Engineer: The feature that catches my eye on this target, a bacterial carrier domain-containing protein, is the serine between an aspartate and a methionine, at the start of a helix. In carrier proteins, a serine in this setting typically holds the phosphopantetheine arm. The binder is a nanobody, and both chains are numbered sequentially from their first residue.
Target sequence: MEIKEKLALLEEEVLDMAAGELKPETALEDIDTWDSMAALSLIVLMEDKFSKKLTRDNLRTFVTVQDILNFMG
Starting nanobody: QVQLQESGGGLVQAGGSLRLSCKASGILGSDFVMTWYRQAPGKERELVALISRSGRSKTVDSVKGRFTISRDNVQNTVYLEMNNLKPEDTAVYYCNALNILADIDYWGQGTQVTVSS

The predicted pose of the binder on its target:
Amino acid sequence: MEIKEKLALLEEEVLDMAAGELKPETALEDIDTWDSMAALSLIVLMEDKFSKKLTRDNLRTFVTVQDILNFMG
Amino acid sequence: QVQLQESGGGLVQAGGSLRLSCKASGILGSDFVMTWYRQAPGKERELVALISRSGRSKTVDSVKGRFTISRDNVQNTVYLEMNNLKPEDTAVYYCNALNILADIDYWGQGTQVTVSS
């Protein structure tokens, strides 16, 4: 899956953002919609689309969107 | 202290429906998400559905189209509407209030759902 597709999934399924607004270098703390609902939505997305189990410990290590992209593989 | 109480579980035939309720007592902060988990015998507890305070909701793929989560903020109650139930839906269903970024959660005691073939 290409990086543009991964970013689109995050915008649509996790962050409720308009298409094309998200950048890999964006800090999660700077995203107004990065909250517990978004974090849980990301856990669902990782399992459903990437067959990866995102743990609470993994989640605590994420600082930027790039960290999420790295976990997606 | 927050307490969660589930209700509405029971025995139902395959293809049937149930509505679970979870009433919260006490005050939750704004970044708590209400969730339903389930645990079948011999299996790990799994997430089923979640709903934010604002009403954004998601369900996992295995129950998509069959389960619907909703909430009534006046009654401080969350619902799980379960339709077209299957034997594999048999589990104890747990209500959970979770602030995952702060690592704080509260659990109900669970309600049994049994779906017979």
């Amino acid at each position: 899956m290409e990086i543009k597709e991964k970013l689109a999934l995050l915008e649509e399924e996790v962050l409720d953002m308009a298409a094309g607004e998200l950048k890999p270098e964006t800090a999660l703390e700077d995203i107004d919609t990065w909250d517990s609902m978004a974090a849980l939505s990301l856990i669902v997305l990782m399992e459903d689309k990437f067959s990866k189990k995102l743990t609470r410990d993994n989640l605590r290590t994420f600082v930027t969107v790039q960290d999420i992209l790295n976990f997606m593989g | 202290q927050v307490q969660l109480q589930e209700s509405g579980g029971g025995l139902v035939q395959a293809g049937g429906s149930l509505r679970l309720s979870c009433k919260a007592s006490g005050i939750l902060g704004s970044d708590f998400v209400m969730t339903w988990y389930r645990q079948a015998p011999g299996k790990e507890r799994e997430l089923v559905a979640l709903i934010s305070r604002s009403g954004r909701s998601k369900t996992v793929d295995s129950v998509k189209g069959r389960f619907t989560i909703s909430r009534d903020n006046v009654q401080n109650t969350v619902y799980l509407e379960m339709n077209n139930l299957k034997p594999e839906d048999t589990a104890v269903y747990y209500c959970n209030a979770l602030n995952i970024l702060a690592d704080i959660d509260y659990w109900g005691q669970g309600t049994q759902v049994t779906v017979s073939s």

Analyst: That serine is target S36, and the starting nanobody is modelled right over it. Structures and binding effects here are all inferred by computation; none has been observed in an experiment. In CDR1, binder D31 hydrogen-bonds to S36 and V33 packs on S36, M37 and L40. In CDR2, binder R56 and K58 reach V14 and E13. In CDR3, I100 and L101 cover S36 and its neighbours, while D103 and D105 face target R56, with R60 also near D103. Both chains have an R56, so I'll always say whose I mean.

Engineer: Start with V33->M in CDR1 plus N99->T and D103->W in CDR3. How does this variant stack up against the incumbent on binding?

Analyst: Far behind it, by prediction, so the starting design remains the incumbent. V33 packs on S36, M37 and L40, N99 hydrogen-bonds to S36, and D103 forms salt bridges with target R56 and R60. The variant has no reliable modelled placement, so its new contacts can't be read. One plausible factor is that tryptophan has no negative charge to offer those arginines, but the three replacements aren't separated.

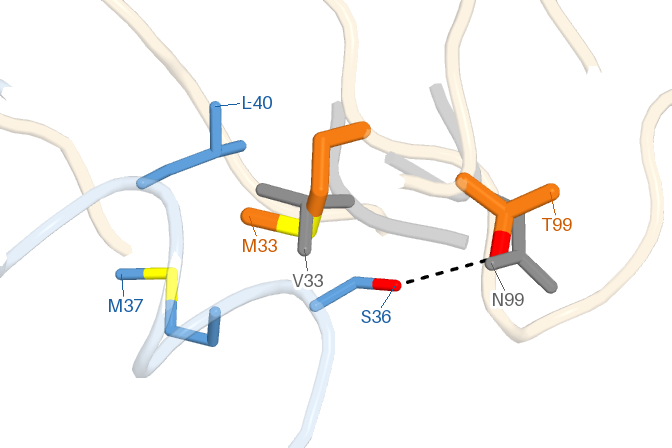
Close-up of V33->M and N99->T, with the old side chains gray, the new ones orange, and target residues S36, M37 and L40 blue. Throughout, dashed lines are the polar contacts of just the one model drawn; the text follows the consensus of the predictions, so the two can differ.

Engineer: Give me a call on D31->N and V33->I in CDR1 with K58->N in CDR2: keep, cut, or indifferent?

Analyst: Cut; binding is predicted to worsen greatly. In the incumbent, D31 hydrogen-bonds to S36 through both backbone and side chain, despite sitting near the like-charged target D35. V33 packs on the helix start, and K58 pairs with target E13. Again the variant can't be placed with confidence. Asparagine at 58 lacks lysine's positive charge, which may contribute, though the blame can't be divided.

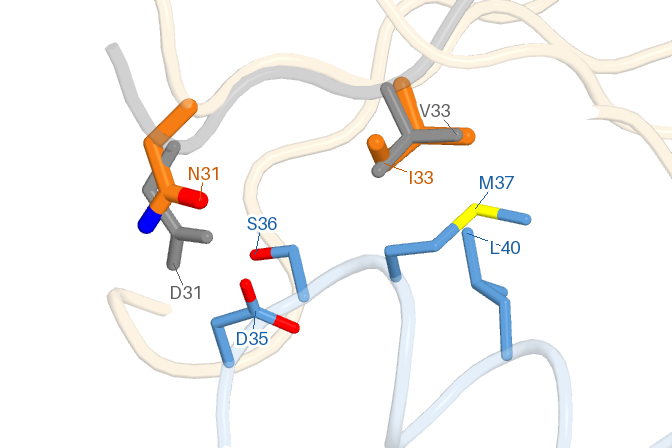
Close-up of D31->N and V33->I, with target residues D35, S36, M37 and L40.

Engineer: What happens to binding with S57->G in CDR2 and I100->F and L101->V in CDR3?

Analyst: It likely stays about where it is, so the incumbent is unchanged. S57 only grazes M37, and G57 loses even that. F100 keeps its backbone hydrogen bond to S36 and gains contact with A39 and R60, but no longer packs on L40 or target R56. V101 makes only slight contact with S36, where L101 packed on D35 and S36. Elsewhere, K58 trades its salt bridge with E13 for a hydrogen bond to S41, and N99 loses its bond to S36. Gains and losses may roughly cancel.

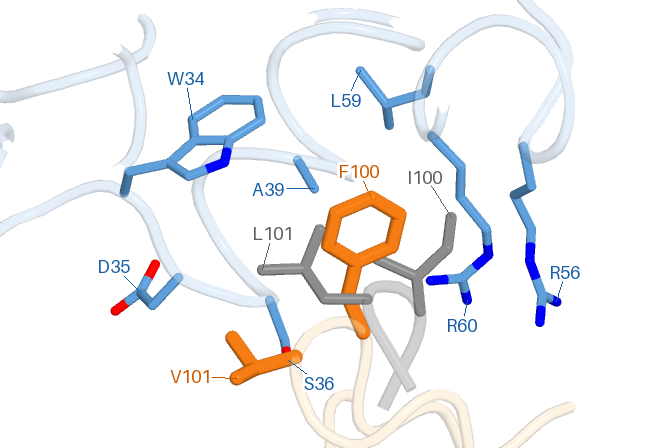
Close-up of I100->F and L101->V, with target residues W34, D35, S36, A39, R56, L59 and R60.

Engineer: Now D31->E in CDR1, R56->G in CDR2 and I100->F in CDR3. Tag the variant with one of: better, worse, tie.

Analyst: Worse, by prediction; the incumbent stays. E31 has no steady contact with the target, so D31's hydrogen bonds to S36 are gone. Binder R56 had packed on M37 and bonded to the backbone of V14; G56 leaves only a faint touch on M37. F100 makes the same contacts as in the previous variant, which came out level. That points suspicion towards E31 and G56, perhaps because glycine has no side chain to reach with, but it doesn't separate them.

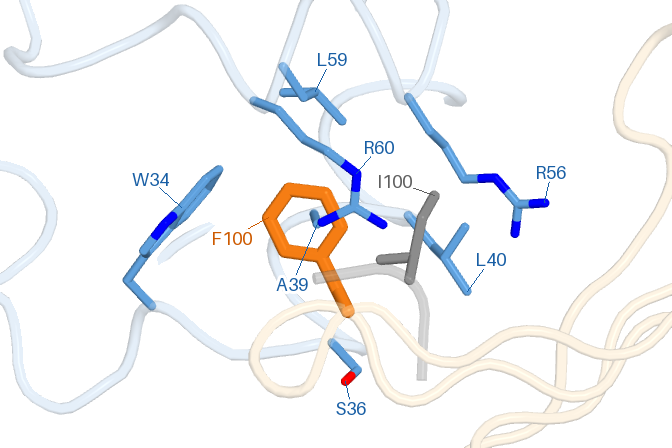
Close-up of I100->F, with target residues W34, S36, A39, L40, R56, L59 and R60.

Engineer: How does the variant with R56->T in CDR2 and L101->M and D105->N in CDR3 stack up against the incumbent?

Analyst: Behind it, by prediction, so nothing carries forward. T56 barely meets M37 and loses the bond to V14's backbone. M101 still packs, now on W34 and D35 rather than D35 and S36. N105 only brushes target R56, where D105 made a salt bridge. Neutral asparagine can't supply that charge pairing, a likely part of the loss, although the three replacements arrive together.

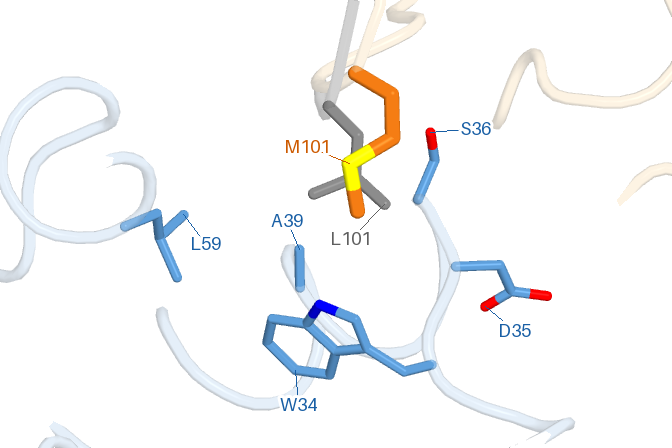
Close-up of L101->M, with target residues W34, D35, S36, A39 and L59.

Engineer: D31->L in CDR1, on its own. Keep, cut, or indifferent?

Analyst: Cut; the predicted loss is large, and here it belongs to a single replacement. D31 bonds to S36 through its backbone and its side chain. The model offers no trustworthy position for L31, so its contacts are unknown. A reasonable inference is that leucine, being nonpolar, can't replace the aspartate side chain's hydrogen bonds.

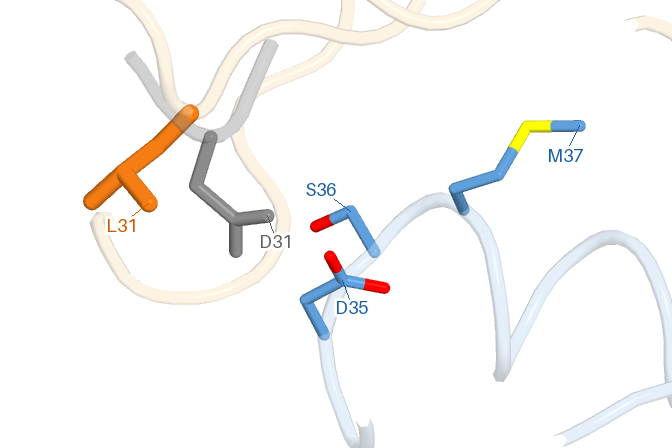
Close-up of D31->L, with the variant laid onto the earlier design's pose, and target residues D35, S36 and M37.

Engineer: What happens to binding with L98->I in CDR3, again alone?

Analyst: It likely goes up, and this variant becomes the incumbent. The contacts don't explain why: L98 packs on L40, whereas I98 makes only light contact with S36, L40 and target R56. The side chain stays aliphatic and the same size; only its branching changes. The credit is the replacement's, but the mechanism is open.

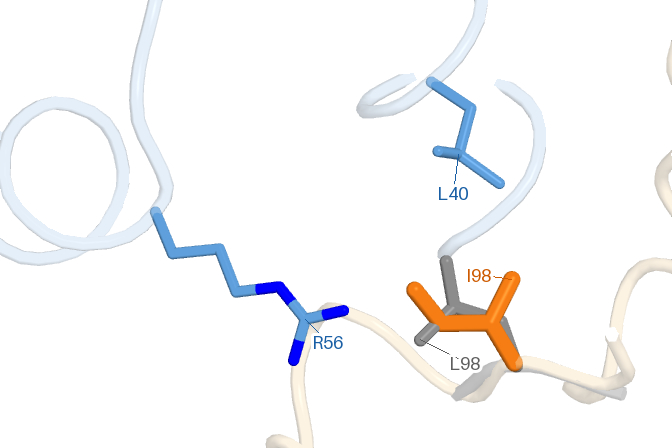
Close-up of L98->I, with target residues L40 and R56.

Engineer: With I98 in place, take V33->A in CDR1. Better, worse, or tie?

Analyst: Worse, by prediction, so V33 stays. A33 still packs on S36 and M37 but no longer reaches L40, as expected of a smaller side chain. Around it, N99 loses its hydrogen bond to S36 and K58 its packing on S41, while binder R56 gains a bond to T33's backbone. The lost hydrophobic contact is a likely reason for the decline.

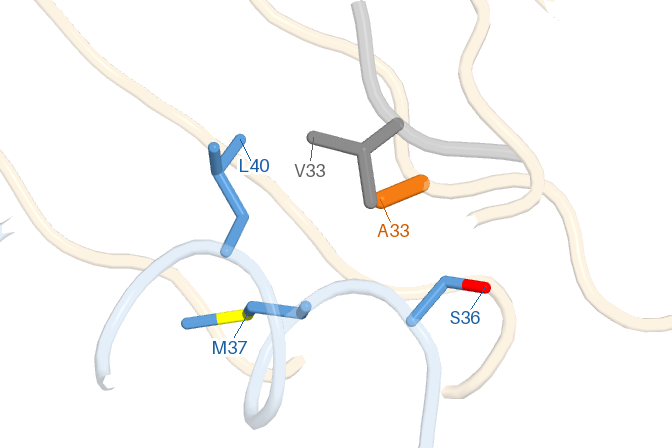
Close-up of V33->A, with target residues S36, M37 and L40.

Engineer: How does S57->T in CDR2 stack up against the incumbent?

Analyst: Roughly level, by prediction, and the incumbent stands. Serine and threonine both merely graze M37 here. The extra methyl group apparently finds nothing new to pack against, which fits a position at the edge of the interface.

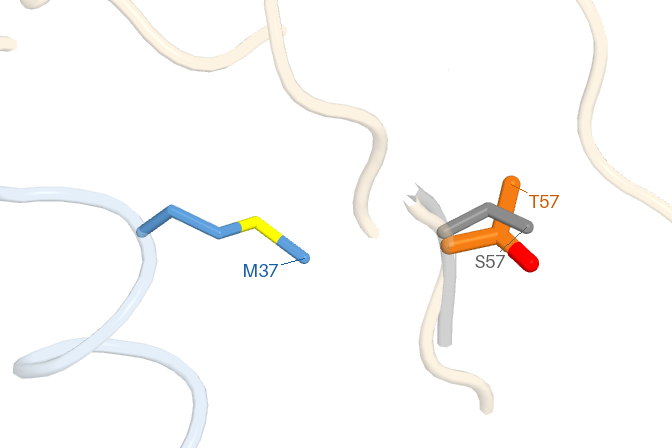
Close-up of S57->T, with target residue M37.

Engineer: Next, V33->L in CDR1, L50->S in CDR2 and D105->E in CDR3. Keep, cut, or indifferent?

Analyst: Cut; binding is predicted to worsen. L33 packs on the same S36, M37 and L40 as valine did, and E105 keeps the salt bridge with target R56. The clearest local loss is at 50, where leucine packed on M37 and L40 and serine scarcely meets them. K58 also gives up its salt bridge with E13. Serine's small, polar side chain probably suits that greasy patch poorly, but the variant doesn't isolate it.

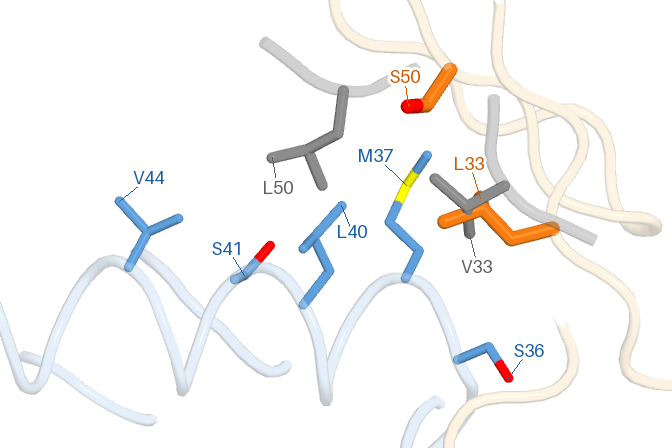
Close-up of V33->L and L50->S, with target residues S36, M37, L40, S41 and V44.

Engineer: What happens to binding with T35->I in CDR1, R56->L in CDR2 and I100->T in CDR3?

Analyst: It likely goes down a long way, and the incumbent holds. T35 makes only slight contact with L40, and binder R56 packs on M37. I100 is far more involved, with a backbone hydrogen bond to S36 and packing on S36, L40, target R56 and L59. The variant's pose is too uncertain to show what replaces these. Threonine is smaller and more polar than isoleucine, so poorer packing at 100 is one possible cause among three.

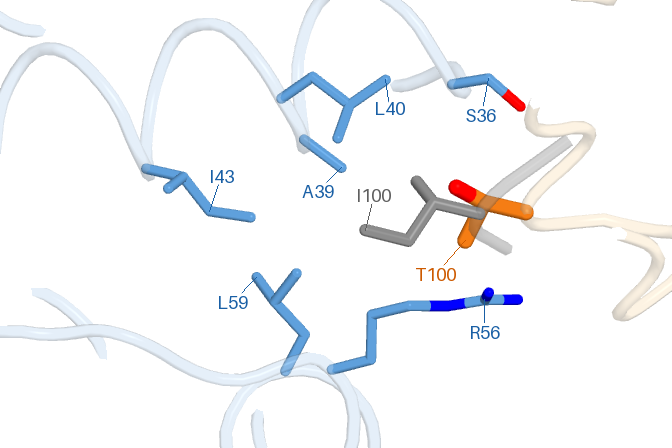
Close-up of I100->T, with target residues S36, A39, L40, I43, R56 and L59.

Engineer: Three in CDR3: I98->V, D103->N and D105->R. Better, worse, or tie?

Analyst: Far worse, by prediction; no change to the incumbent. V98 packs on L40. N103 keeps a hydrogen bond and packing with target R56 but loses the salt bridge, and R105 has no steady contact where D105 made another. Putting a positive charge near a target arginine likely repels it, though how much each replacement costs is unresolved.

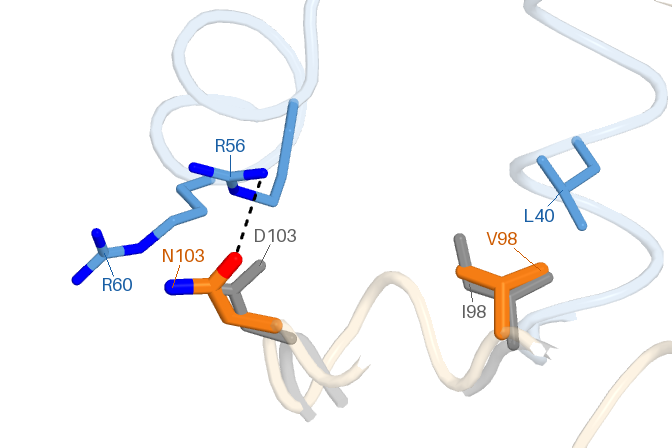
Close-up of D103->N and I98->V, with target residues L40, R56 and R60.

Engineer: How does the variant with S30->D in CDR1 and N99->D and L101->E in CDR3 stack up?

Analyst: Behind the incumbent, by prediction, so it is set aside. Position 30 has no steady target contact before or after. D99 only skims S36, losing asparagine's hydrogen bond, and E101 does likewise, where L101 packed on D35 and S36. D31 and I100 lose some packing too. Extra negative charge near target D35 is probably unwelcome, but the three replacements aren't told apart.

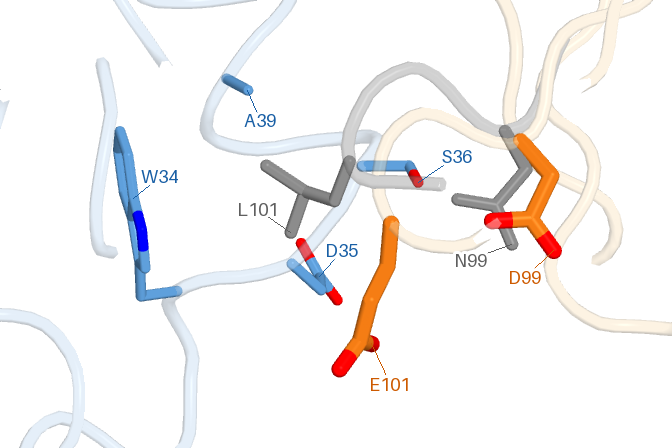
Close-up of L101->E and N99->D, with target residues W34, D35, S36 and A39.

Engineer: D31->Y in CDR1, S52->L in CDR2 and L101->H in CDR3: keep, cut, or indifferent?

Analyst: Cut; a large drop in binding is predicted. The incumbent's D31 bonds to S36, S52 packs on M37, and L101 packs on D35 and S36. No dependable pose emerges for the variant, so its contacts stay unknown. Tyrosine is much bulkier than aspartate and lacks its charge, which may disturb the fit at S36, but the other two replacements could matter as well.

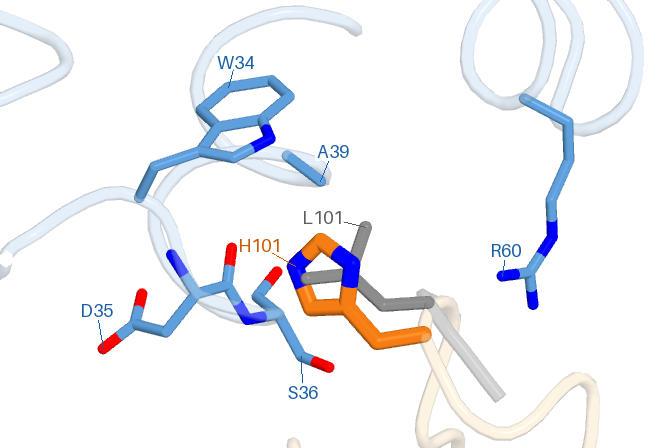
Close-up of L101->H, with target residues W34, D35, S36, A39 and R60.

Engineer: What happens to binding with F32->W and V33->A in CDR1 and L101->F in CDR3?

Analyst: It likely goes up, and this variant becomes the incumbent. W32 lightly touches S36, where F32 had no steady contact. A33 keeps S36 and M37 but gives up L40. F101 packs on W34, D35, A39 and L59, a wider footprint than L101's. Binder R56 now also packs on D16 and T33, while D31 keeps only backbone hydrogen bonds to S36. The large aromatic ring at 101 may account for the broader packing. V33->A alone was predicted worse, so the gain probably depends on its companions, which aren't separated.

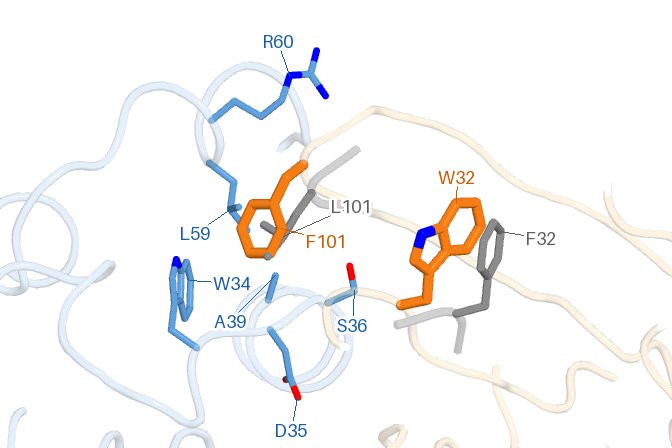
Close-up of L101->F and F32->W, with target residues W34, D35, S36, A39, L59 and R60.

Engineer: From there, R56->I in CDR2 and F101->I and D105->P in CDR3. Better, worse, or tie?

Analyst: Far worse, by prediction; the incumbent is kept. Its binder R56 packs on D16, T33 and M37 and forms a salt bridge with D35, F101 packs broadly, and D105 pairs with target R56. The variant can't be placed confidently. Isoleucine and proline carry no charge, so both salt bridges would be lost, a likely contributor alongside the missing aromatic ring.

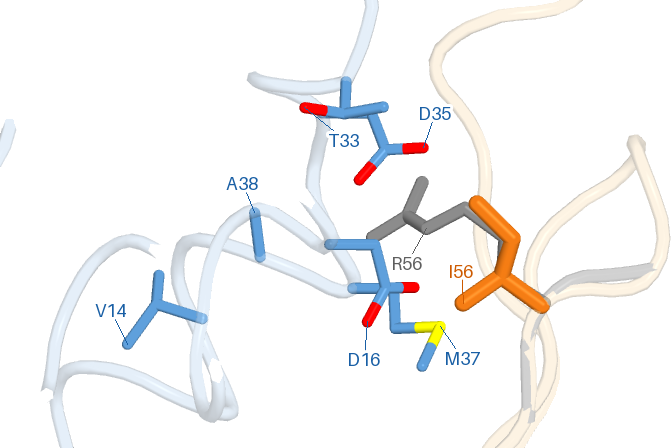
Close-up of R56->I, with the variant laid onto the earlier design's pose, and target residues V14, D16, T33, D35, M37 and A38.

Engineer: Which design is best overall, then?

Analyst: The one carrying F32->W, V33->A, L98->I and L101->F. It is predicted to bind far better than the starting design, with moderate confidence in its modelled interface.
Best design: QVQLQESGGGLVQAGGSLRLSCKASGILGSDWAMTWYRQAPGKERELVALISRSGRSKTVDSVKGRFTISRDNVQNTVYLEMNNLKPEDTAVYYCNAINIFADIDYWGQGTQVTVSS

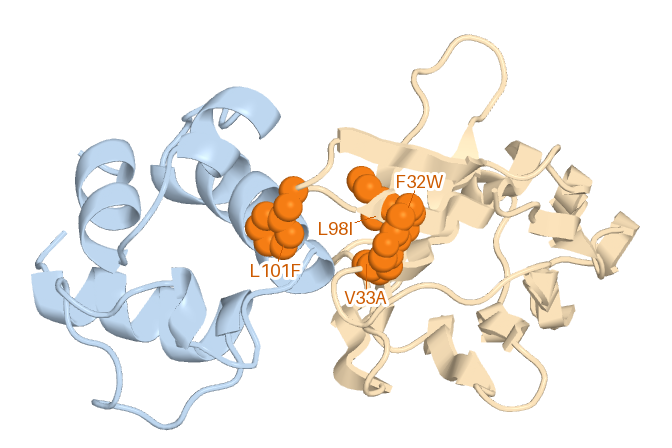
The whole final complex, with the target pale blue, the binder pale orange, and the side chains that differ from the start shown as orange spheres.

Engineer: What does this target want from a binder?

Analyst: Around S36, the predictions favor aspartate at binder 31. Every replacement there falls in a losing variant, and leucine loses badly alone. Yet the final model shows only backbone bonds from D31, so the side chain's exact role is uncertain.

Over M37, L40, A39 and L59, they favor hydrophobic side chains. Keep leucine at 50, and isoleucine at 98. At 100, isoleucine works and phenylalanine looks tolerable. At 101, phenylalanine belongs to the best design, though its share of the gain is unproven. At 33, valine beats alanine when only that residue changes, but alanine works alongside W32 and F101.

Engineer: And the charges?

Analyst: Match them to the target's. Acids at 103 and 105 suit target R56 and R60, and glutamate at 105 preserves its salt bridge. Lysine at 58 suits E13, and arginine at 56 suits the loop around D16 and D35; all its replacements sit in losing variants, though never alone. Position 57 is tolerant and offers little leverage.

What to avoid is extra acid at 99 or 101 near D35, positive charge at 105, and loss of the aspartate at 31. Most of these cautions come from combined replacements, so they are predicted tendencies, best tested one residue at a time.